The target is a cupin domain-containing protein from an unclassified Thiohalobacter, possibly a single domain of it.

Target sequence: MRHVPAGSTRRQPVSHDPGLLKSVWLGAGEVAGLTQLARTRLPAGTVTRAHAHTDMTELFILLEGRLQACIDGRELTLAAGDCLVVAPGESHRLHNPGPGEADLIHFGLAPSTPGTRADPGL

Starting minibinder: SEERERAKKELERLIDGLVRAMREYEKSSDPKTRERAKRAFKRYQERIIALLMKYDLEEELERYQEIVKDPVFQEIFRAAQ

This is the structural model for those sequences.
């Protein structure tokens, strides 16, 4: 069992948008197959740099606010409570249309090792 | 492409307009002038987002990202919501 209190998280720049800070709960490899588990608060009006990860599935969970996304040219809007799953190789760009911060949790999952199968959790 | 080049020129023009609206809002104490600047800001910002979300225009994105950090941007953006 592992507990990471919210106040204990490390802060570091977002790789592709270094003017943004993320709170990192778990670093890459601290849980097998998990690249990084982080929380990021996007200021209103923010647009992120588009990028793609060829070697992971990336998941975003919107806790508060609104978030617009463009995934390989497909546009959508997330409401609080929504989950966005970005497949390997899909280019994504995020925008906070406001009025407040967009508060999101995000992490990546690497592909399973051949011959190893993970059972579905809850 | 010709479409991307047109988008780049339009985006540069829109960002210039956004900055002008921000400066007008910042320097004026007249409520009617501030309201007009806020409306212009909102129109420019919405069109800028449409282009930045559709096209990969790195230089213009970087310019916009610096503008978003401006306290005047944050003030007028909240007021325009």
């Amino acid at each position: 069992m592992r507990h990471v209190p919210a106040g204990s998280t490390r802060r570091q720049p977002v790789s592709h948008d270094p003017g943004l800070l993320k709170s990192v709960w778990l670093g890459a490899g601290e849980v097998a197959g998990l690249t990084q588990l982080a929380r990021t608060r996007l200021p209103a009006g923010t647009v992120t740099r588009a990028h793609a990860h060829t070697d992971m599935t990336e998941l975003f969970i919107l806790l508060e606010g609104r978030l617009q996304a463009c995934i390989d040219g497909r546009e959508l809007t997330l409401a609080a409570g929504d989950c966005l799953v970005v497949a390997p190789g899909e280019s994504h760009r995020l925008h906070n249309p406001g009025p407040g911060e967009a508060d999101l949790i995000h992490f990546g999952l690497a592909p399973s090792t051949p011959g190893t199968r993970a059972d579905p959790g809850l | 492409s010709e479409e991307r080049e047109r988008a780049k020129k339009e985006l540069e023009r829109l960002i210039d307009g956004l900055v002008r609206a921000m400066r007008e809002y910042e320097k004026s104490s007249d409520p009617k002038t501030r309201e007009r600047a806020k409306r212009a800001f909102k129109r420019y910002q919405e069109r800028i987002i449409a282009l930045l979300m559709k096209y990969d225009l790195e230089e213009e994105l970087e310019r916009y990202q610096e503008i978003v950090k401006d306290p005047v941007f944050q003030e007028i953006f909240r007021a325009a919501q």

All structures and binding outcomes described here are computed predictions, not experimental measurements.

## Round 1: D56S

The binder's loop residue D56 formed a salt bridge with target R93. Replacing it with serine left predicted binding essentially unchanged. S56 only grazed R93, suggesting that this charge pair contributed little. The starting design remained the reference, the best design so far.

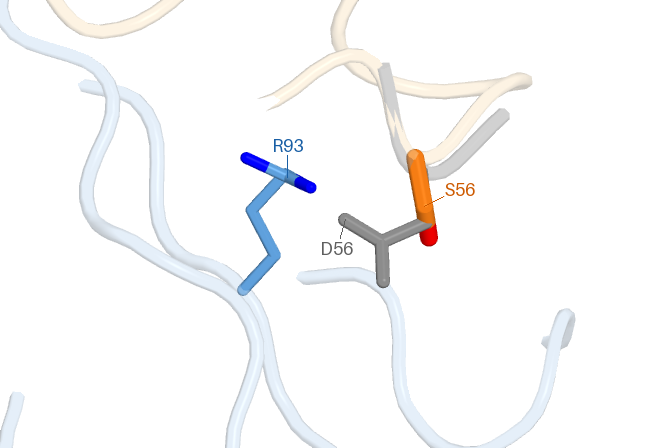
D56S beside target R93, with the old side chain gray, the new one orange and target residues blue. Each close-up shows one of several predicted models, with close polar atoms joined by dashes; the text counts only contacts that most of the models share.

## Round 2: L52F/L61A/F77N

L52 made a backbone hydrogen bond to target R93, L61 lay against target V47 and R49, and F77 covered target A44, G45 and P97. The triple replacement came out far behind in the prediction. No reliable pose emerged. Lost nonpolar surface at 61 and 77 was a plausible cause, but the replacements could not be judged separately.

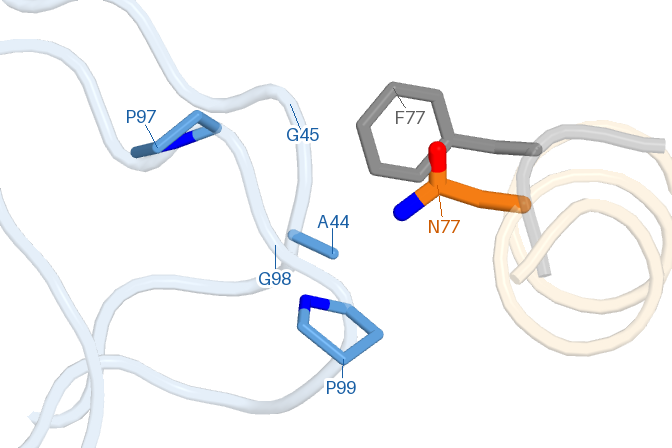
F77N with target A44, G45 and P97–P99.

## Round 3: L61Y

L61, on helix 3, rested on target V47 and R49. With tyrosine there, the modelled interaction got weaker. Y61 added packing against target T48 and hydrogen bonds to target D17 and the backbone of V47 and R49. These gains did not explain the result; perhaps the site accommodated leucine more easily than a rigid ring.

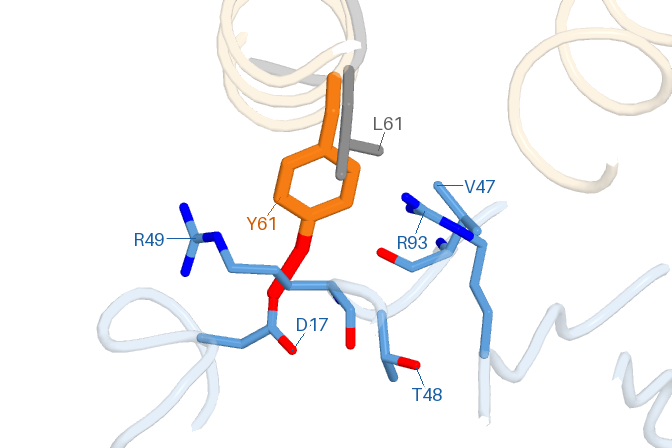
L61Y with target D17, V47–R49 and R93.

## Round 4: R13A/E58D

R13, on helix 1, had no lasting contact with the target, while E58, on helix 3, paired with target R49. Predicted binding was improved, and this design became the reference. A13 stayed clear of the target; D58 kept the salt bridge and also packed against R49. The shorter acid may have held the arginine closer, although a contribution from R13A could not be excluded.

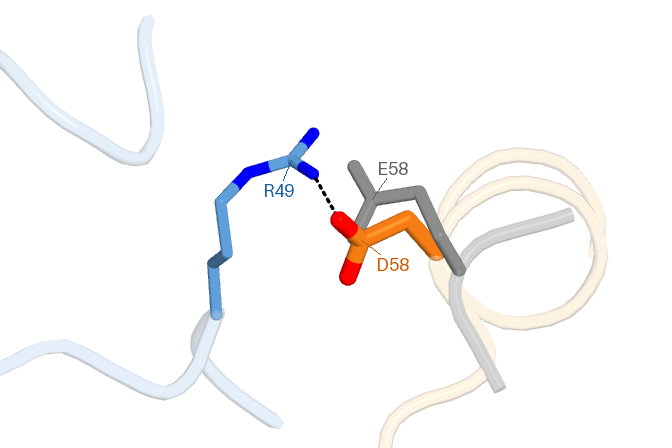
E58D beside target R49.

## Round 5: L52K/Y55I/Q74R

In the new reference, L52 touched target V47 as well as bonding to R93. Y55 brushed target R93, and Q74 hydrogen-bonded to the backbone of target A44. The combination was computed to be strongly unfavorable. The complex could not be modelled with confidence. Added positive charge may have suited this arginine-bearing surface poorly, though no single replacement could be blamed.

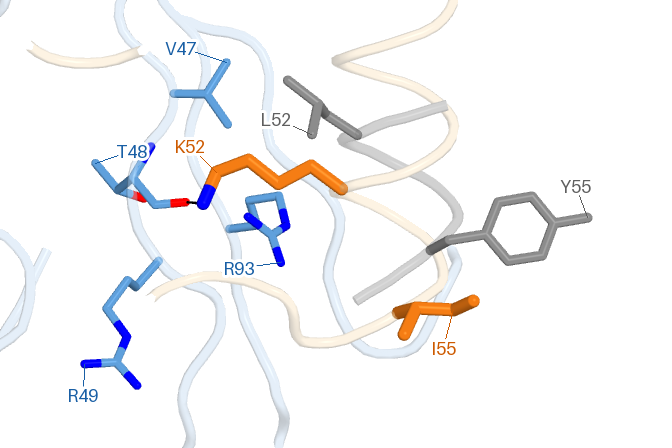
L52K/Y55I with target V47–R49 and R93.

## Round 6: Q74M

The amide of Q74, on helix 4, bonded to the backbone of target A44. Methionine came out behind in the prediction. M74 merely rested against A44, and although binder Q65 gained a hydrogen bond to target D17, binder L52, Y64 and Q65 each lost some packing. The exposed loop backbone probably preferred a polar partner.

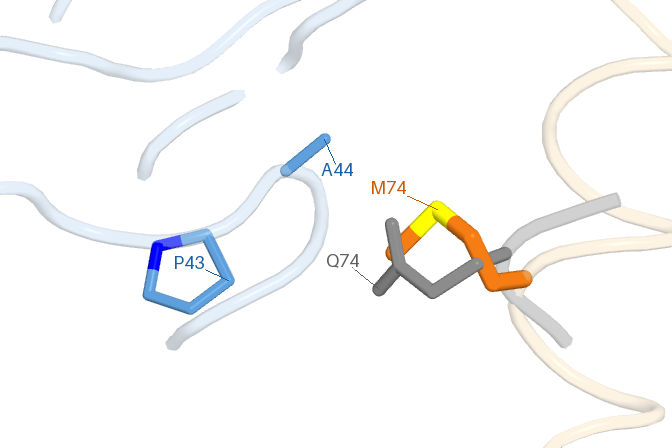
Q74M with target P43 and A44.

## Round 7: M53A

M53 reached from helix 2 to the target's strand residues C70, R93 and H95. Cutting it back to alanine sharply reduced predicted binding, and no dependable pose remained. The long, flexible side chain likely anchored the helix by spreading across the strands, which a methyl group could not do.

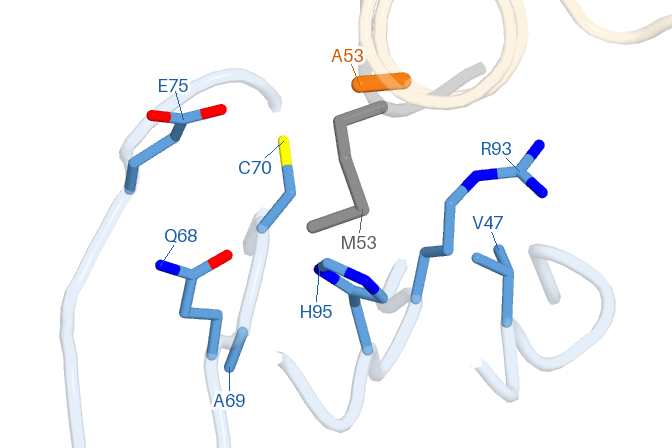
M53A with nearby target residues, including C70, R93 and H95.

## Round 8: Y64K/V68L

Y64 and V68, both on helix 3, sat against target G45, and Y64 also hydrogen-bonded to its backbone. The pair of replacements was computed to be unfavorable. L68 still met G45, but K64 hardly reached it, and binder F73 lost contact with it too. Glycine leaves its backbone exposed, so losing tyrosine's ring and hydroxyl may have mattered, though V68L was never tested alone.

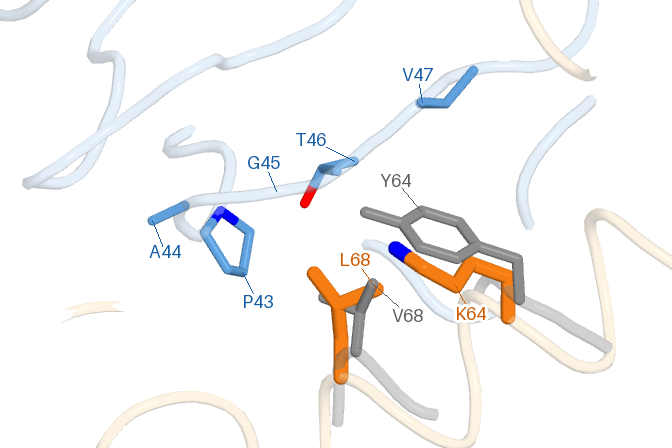
Y64K/V68L with target P43–V47.

## Round 9: Q65L

Q65, on helix 3, contacted target T46 and V47 and hydrogen-bonded to the V47 backbone. Leucine weakened the modelled interaction. L65 retained only the T46 contact, and binder L52 slipped off V47. As in round 6, a nonpolar side chain apparently could not stand in for an amide bonded to the loop.

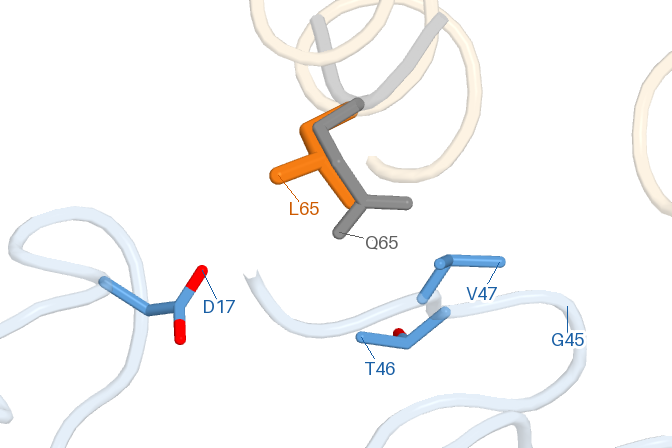
Q65L with target D17 and G45–V47.

## Round 10: D58E/L61F

D58 held target R49 through charge and packing, while L61 lay on target V47 and R49. Predicted binding was greatly reduced. E58 kept only the salt bridge. F61 additionally reached target T48, but binder L52, Y64 and Q65 lost packing along that loop. The ring may have disturbed the fit, consistent with round 3, although the longer acid could have shared the blame.

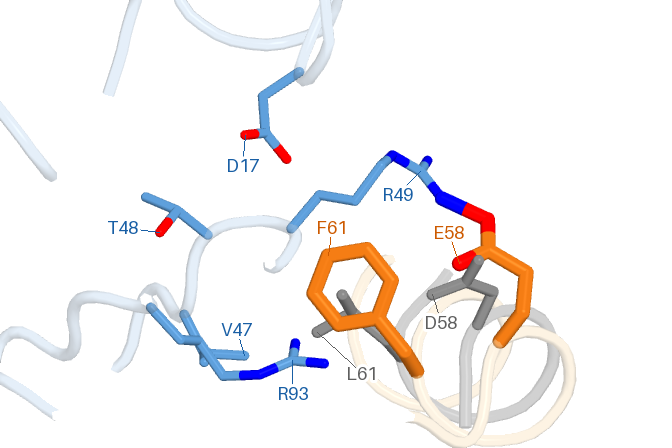
D58E/L61F with target D17, V47–R49 and R93.

## Round 11: L52I/D58K

L52 contacted target V47 and R93, and D58 paired with target R49. This variant fell far behind in the prediction and had no trustworthy pose. Lysine in place of the acid would be expected to repel R49, but the effect of β-branched isoleucine in helix 2 could not be separated out.

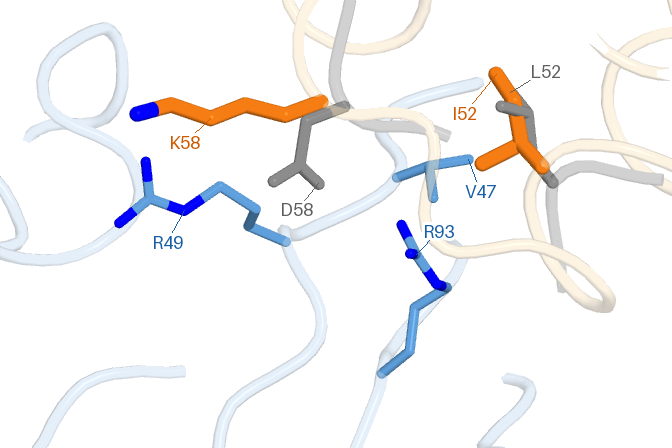
L52I/D58K with target V47, R49 and R93.

## Round 12: Q81L

Q81, the binder's last residue, leaned on target P99. Leucine was computed to be unfavorable there. L81 touched both G98 and P99 of the target, so the contacts offered no clear explanation.

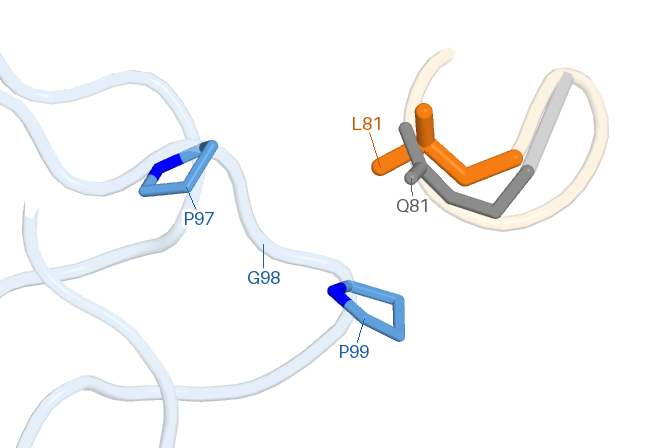
Q81L with target P97–P99.

## Round 13: F73Q

F73, on helix 4, lay over target G45. With glutamine in its place, the modelled interaction got much weaker. Q73 made no persistent target contact. Binder Q65 gained a bond to target D17 but lost packing on T46 and V47, and binder F77 left target P97. The ring probably both covered the glycine and steadied the surrounding helices.

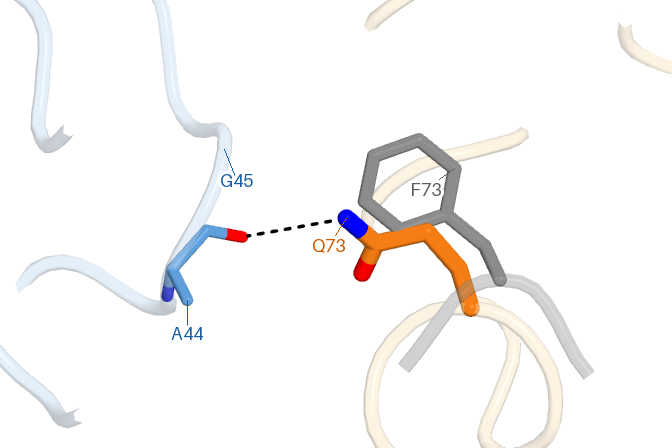
F73Q with target A44 and G45.

## Round 14: D58Y/Q81V

D58 was salt-bridged to target R49, and Q81 touched target P99. Together, the replacements cut predicted binding substantially. Y58 lay against R49 without a salt bridge, V81 just skimmed target P97, and binder M53 lost target C70. The missing negative charge was a likely factor, but round 12 had shown that position 81 was also sensitive.

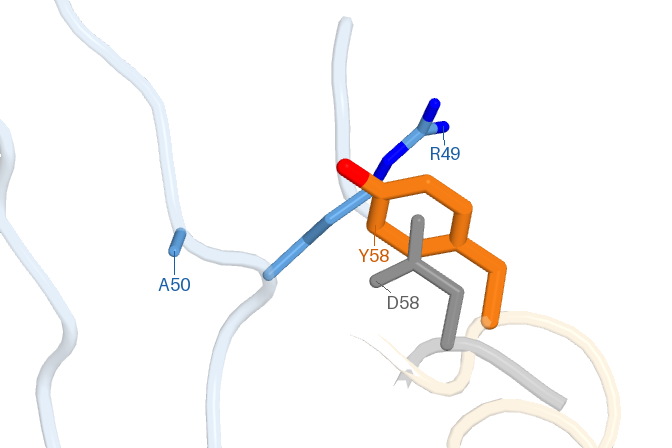
D58Y with target R49 and A50.

## Round 15: K69R

K69, on helix 3, made only glancing contact with target G19. Arginine came out ahead in the prediction and was carried into the new reference. R69 packed against G19 and formed a salt bridge with target D17. Since the charge was the same, the gain likely came from the reach and broad shape of the guanidinium group.

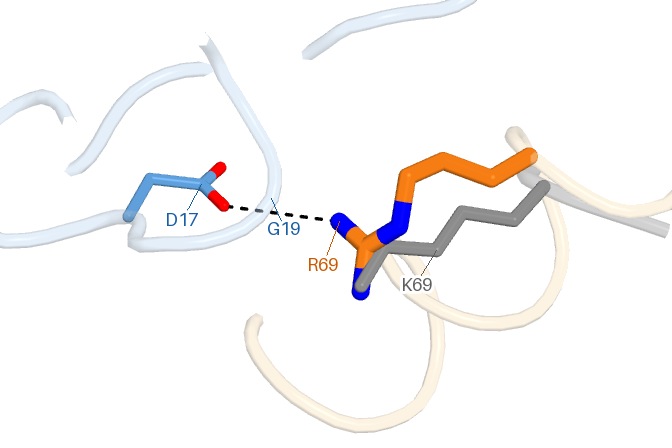
K69R with target D17 and G19.

## Round 16: L61Y/R69H/F77E

L61 contacted target V47 and R49, R69 engaged target D17 and G19, and F77 covered target A44, G45 and P97. The set was computed to be highly unfavorable. Y61 again bonded to the loop backbone, H69 traded the salt bridge for a hydrogen bond while touching target G19 and L20, and E77 kept only A44. L61Y alone had cost less in an earlier reference, suggesting a further penalty from one or both of the others.

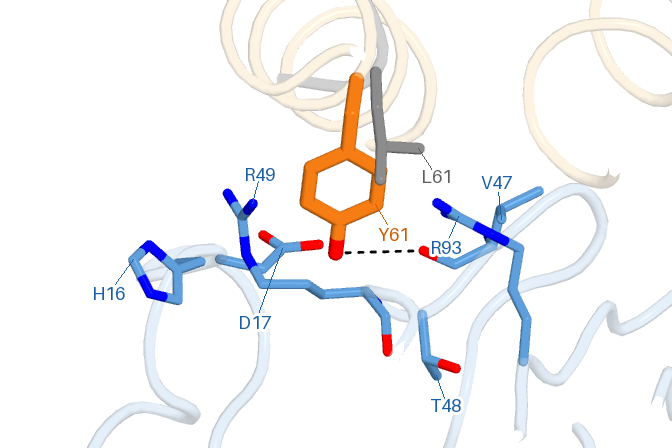
L61Y with target H16, D17, V47–R49 and R93.

## Round 17: I49Q/L52F

On helix 2, I49 touched target H95, and L52 contacted target V47 and R93. Predicted binding dropped steeply. The binder took a different pose, with Q49 against target P13 and S15, and F52 against target Q12 and P13. Added polarity at 49, added bulk at 52, or both may have spoiled the original fit.

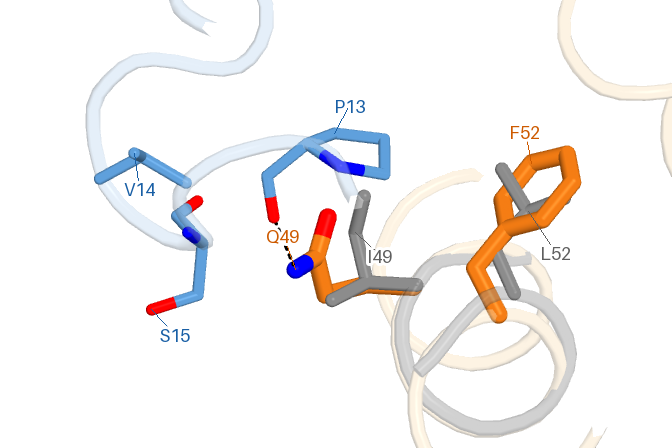
I49Q/L52F with target P13–S15, the old binder laid onto the new pose.

## Round 18: I49V/E62D/P71A

I49 rested on target H95, whereas E62 on helix 3 and P71 on helix 4 had no stable target contacts. The modelled interaction got stronger, making this design the reference. V49 touched both H95 and V47 of the target, while binder L52 lost V47; D62 and A71 still made no steady contact. Valine may have fitted better, or alanine may have stabilized helix 4, but neither was tested alone.

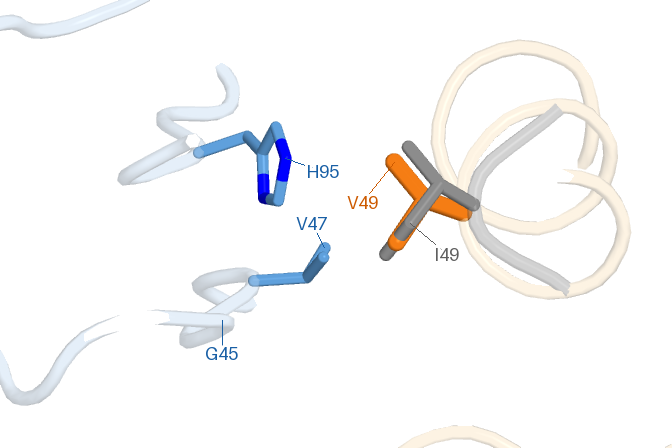
I49V with target G45, V47 and H95.

## What the predictions favor

The round 18 design, carrying R13A/I49V/E58D/E62D/K69R/P71A, was the best overall. It came out far ahead of the start in the prediction, with a confidently modelled interface.

Final sequence: SEERERAKKELEALIDGLVRAMREYEKSSDPKTRERAKRAFKRYQERIVALLMKYDLDEELDRYQEIVRDAVFQEIFRAAQ

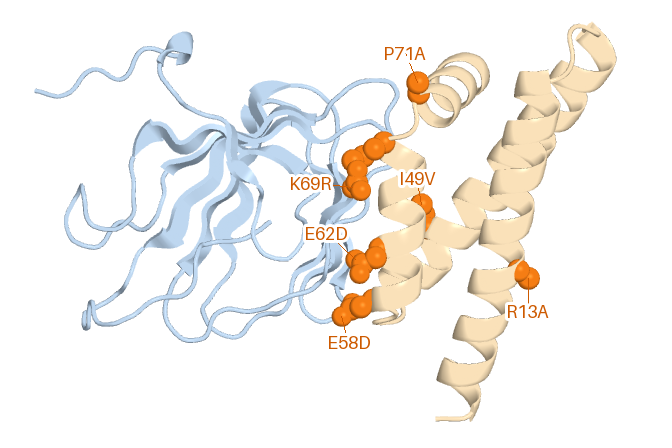
The final complex, with the target pale blue, the binder pale orange and side chains that differ from the start as orange spheres.

Against the target's strand residues R93 and H95, the predictions favored a long nonpolar side chain at binder position 53, with compact aliphatic V49 and L52 nearby. Around target G45, they favored aromatic cover from binder F73 and, less certainly, Y64 and F77, with the amides of Q65 and Q74 bonding to the loop backbone.

Target R49 was best served by a short acid at binder position 58 and leucine at 61. Arginine was preferred at 69, although in the final model it kept its contact with target G19 without the D17 salt bridge. The charge of binder D56 appeared dispensable.

The predictions argued against shrinking M53, making F73 polar, putting rings at 61, losing the acid at 58, and exchanging Q65, Q74 or Q81 for nonpolar residues. Extra contacts alone did not guarantee better predicted binding.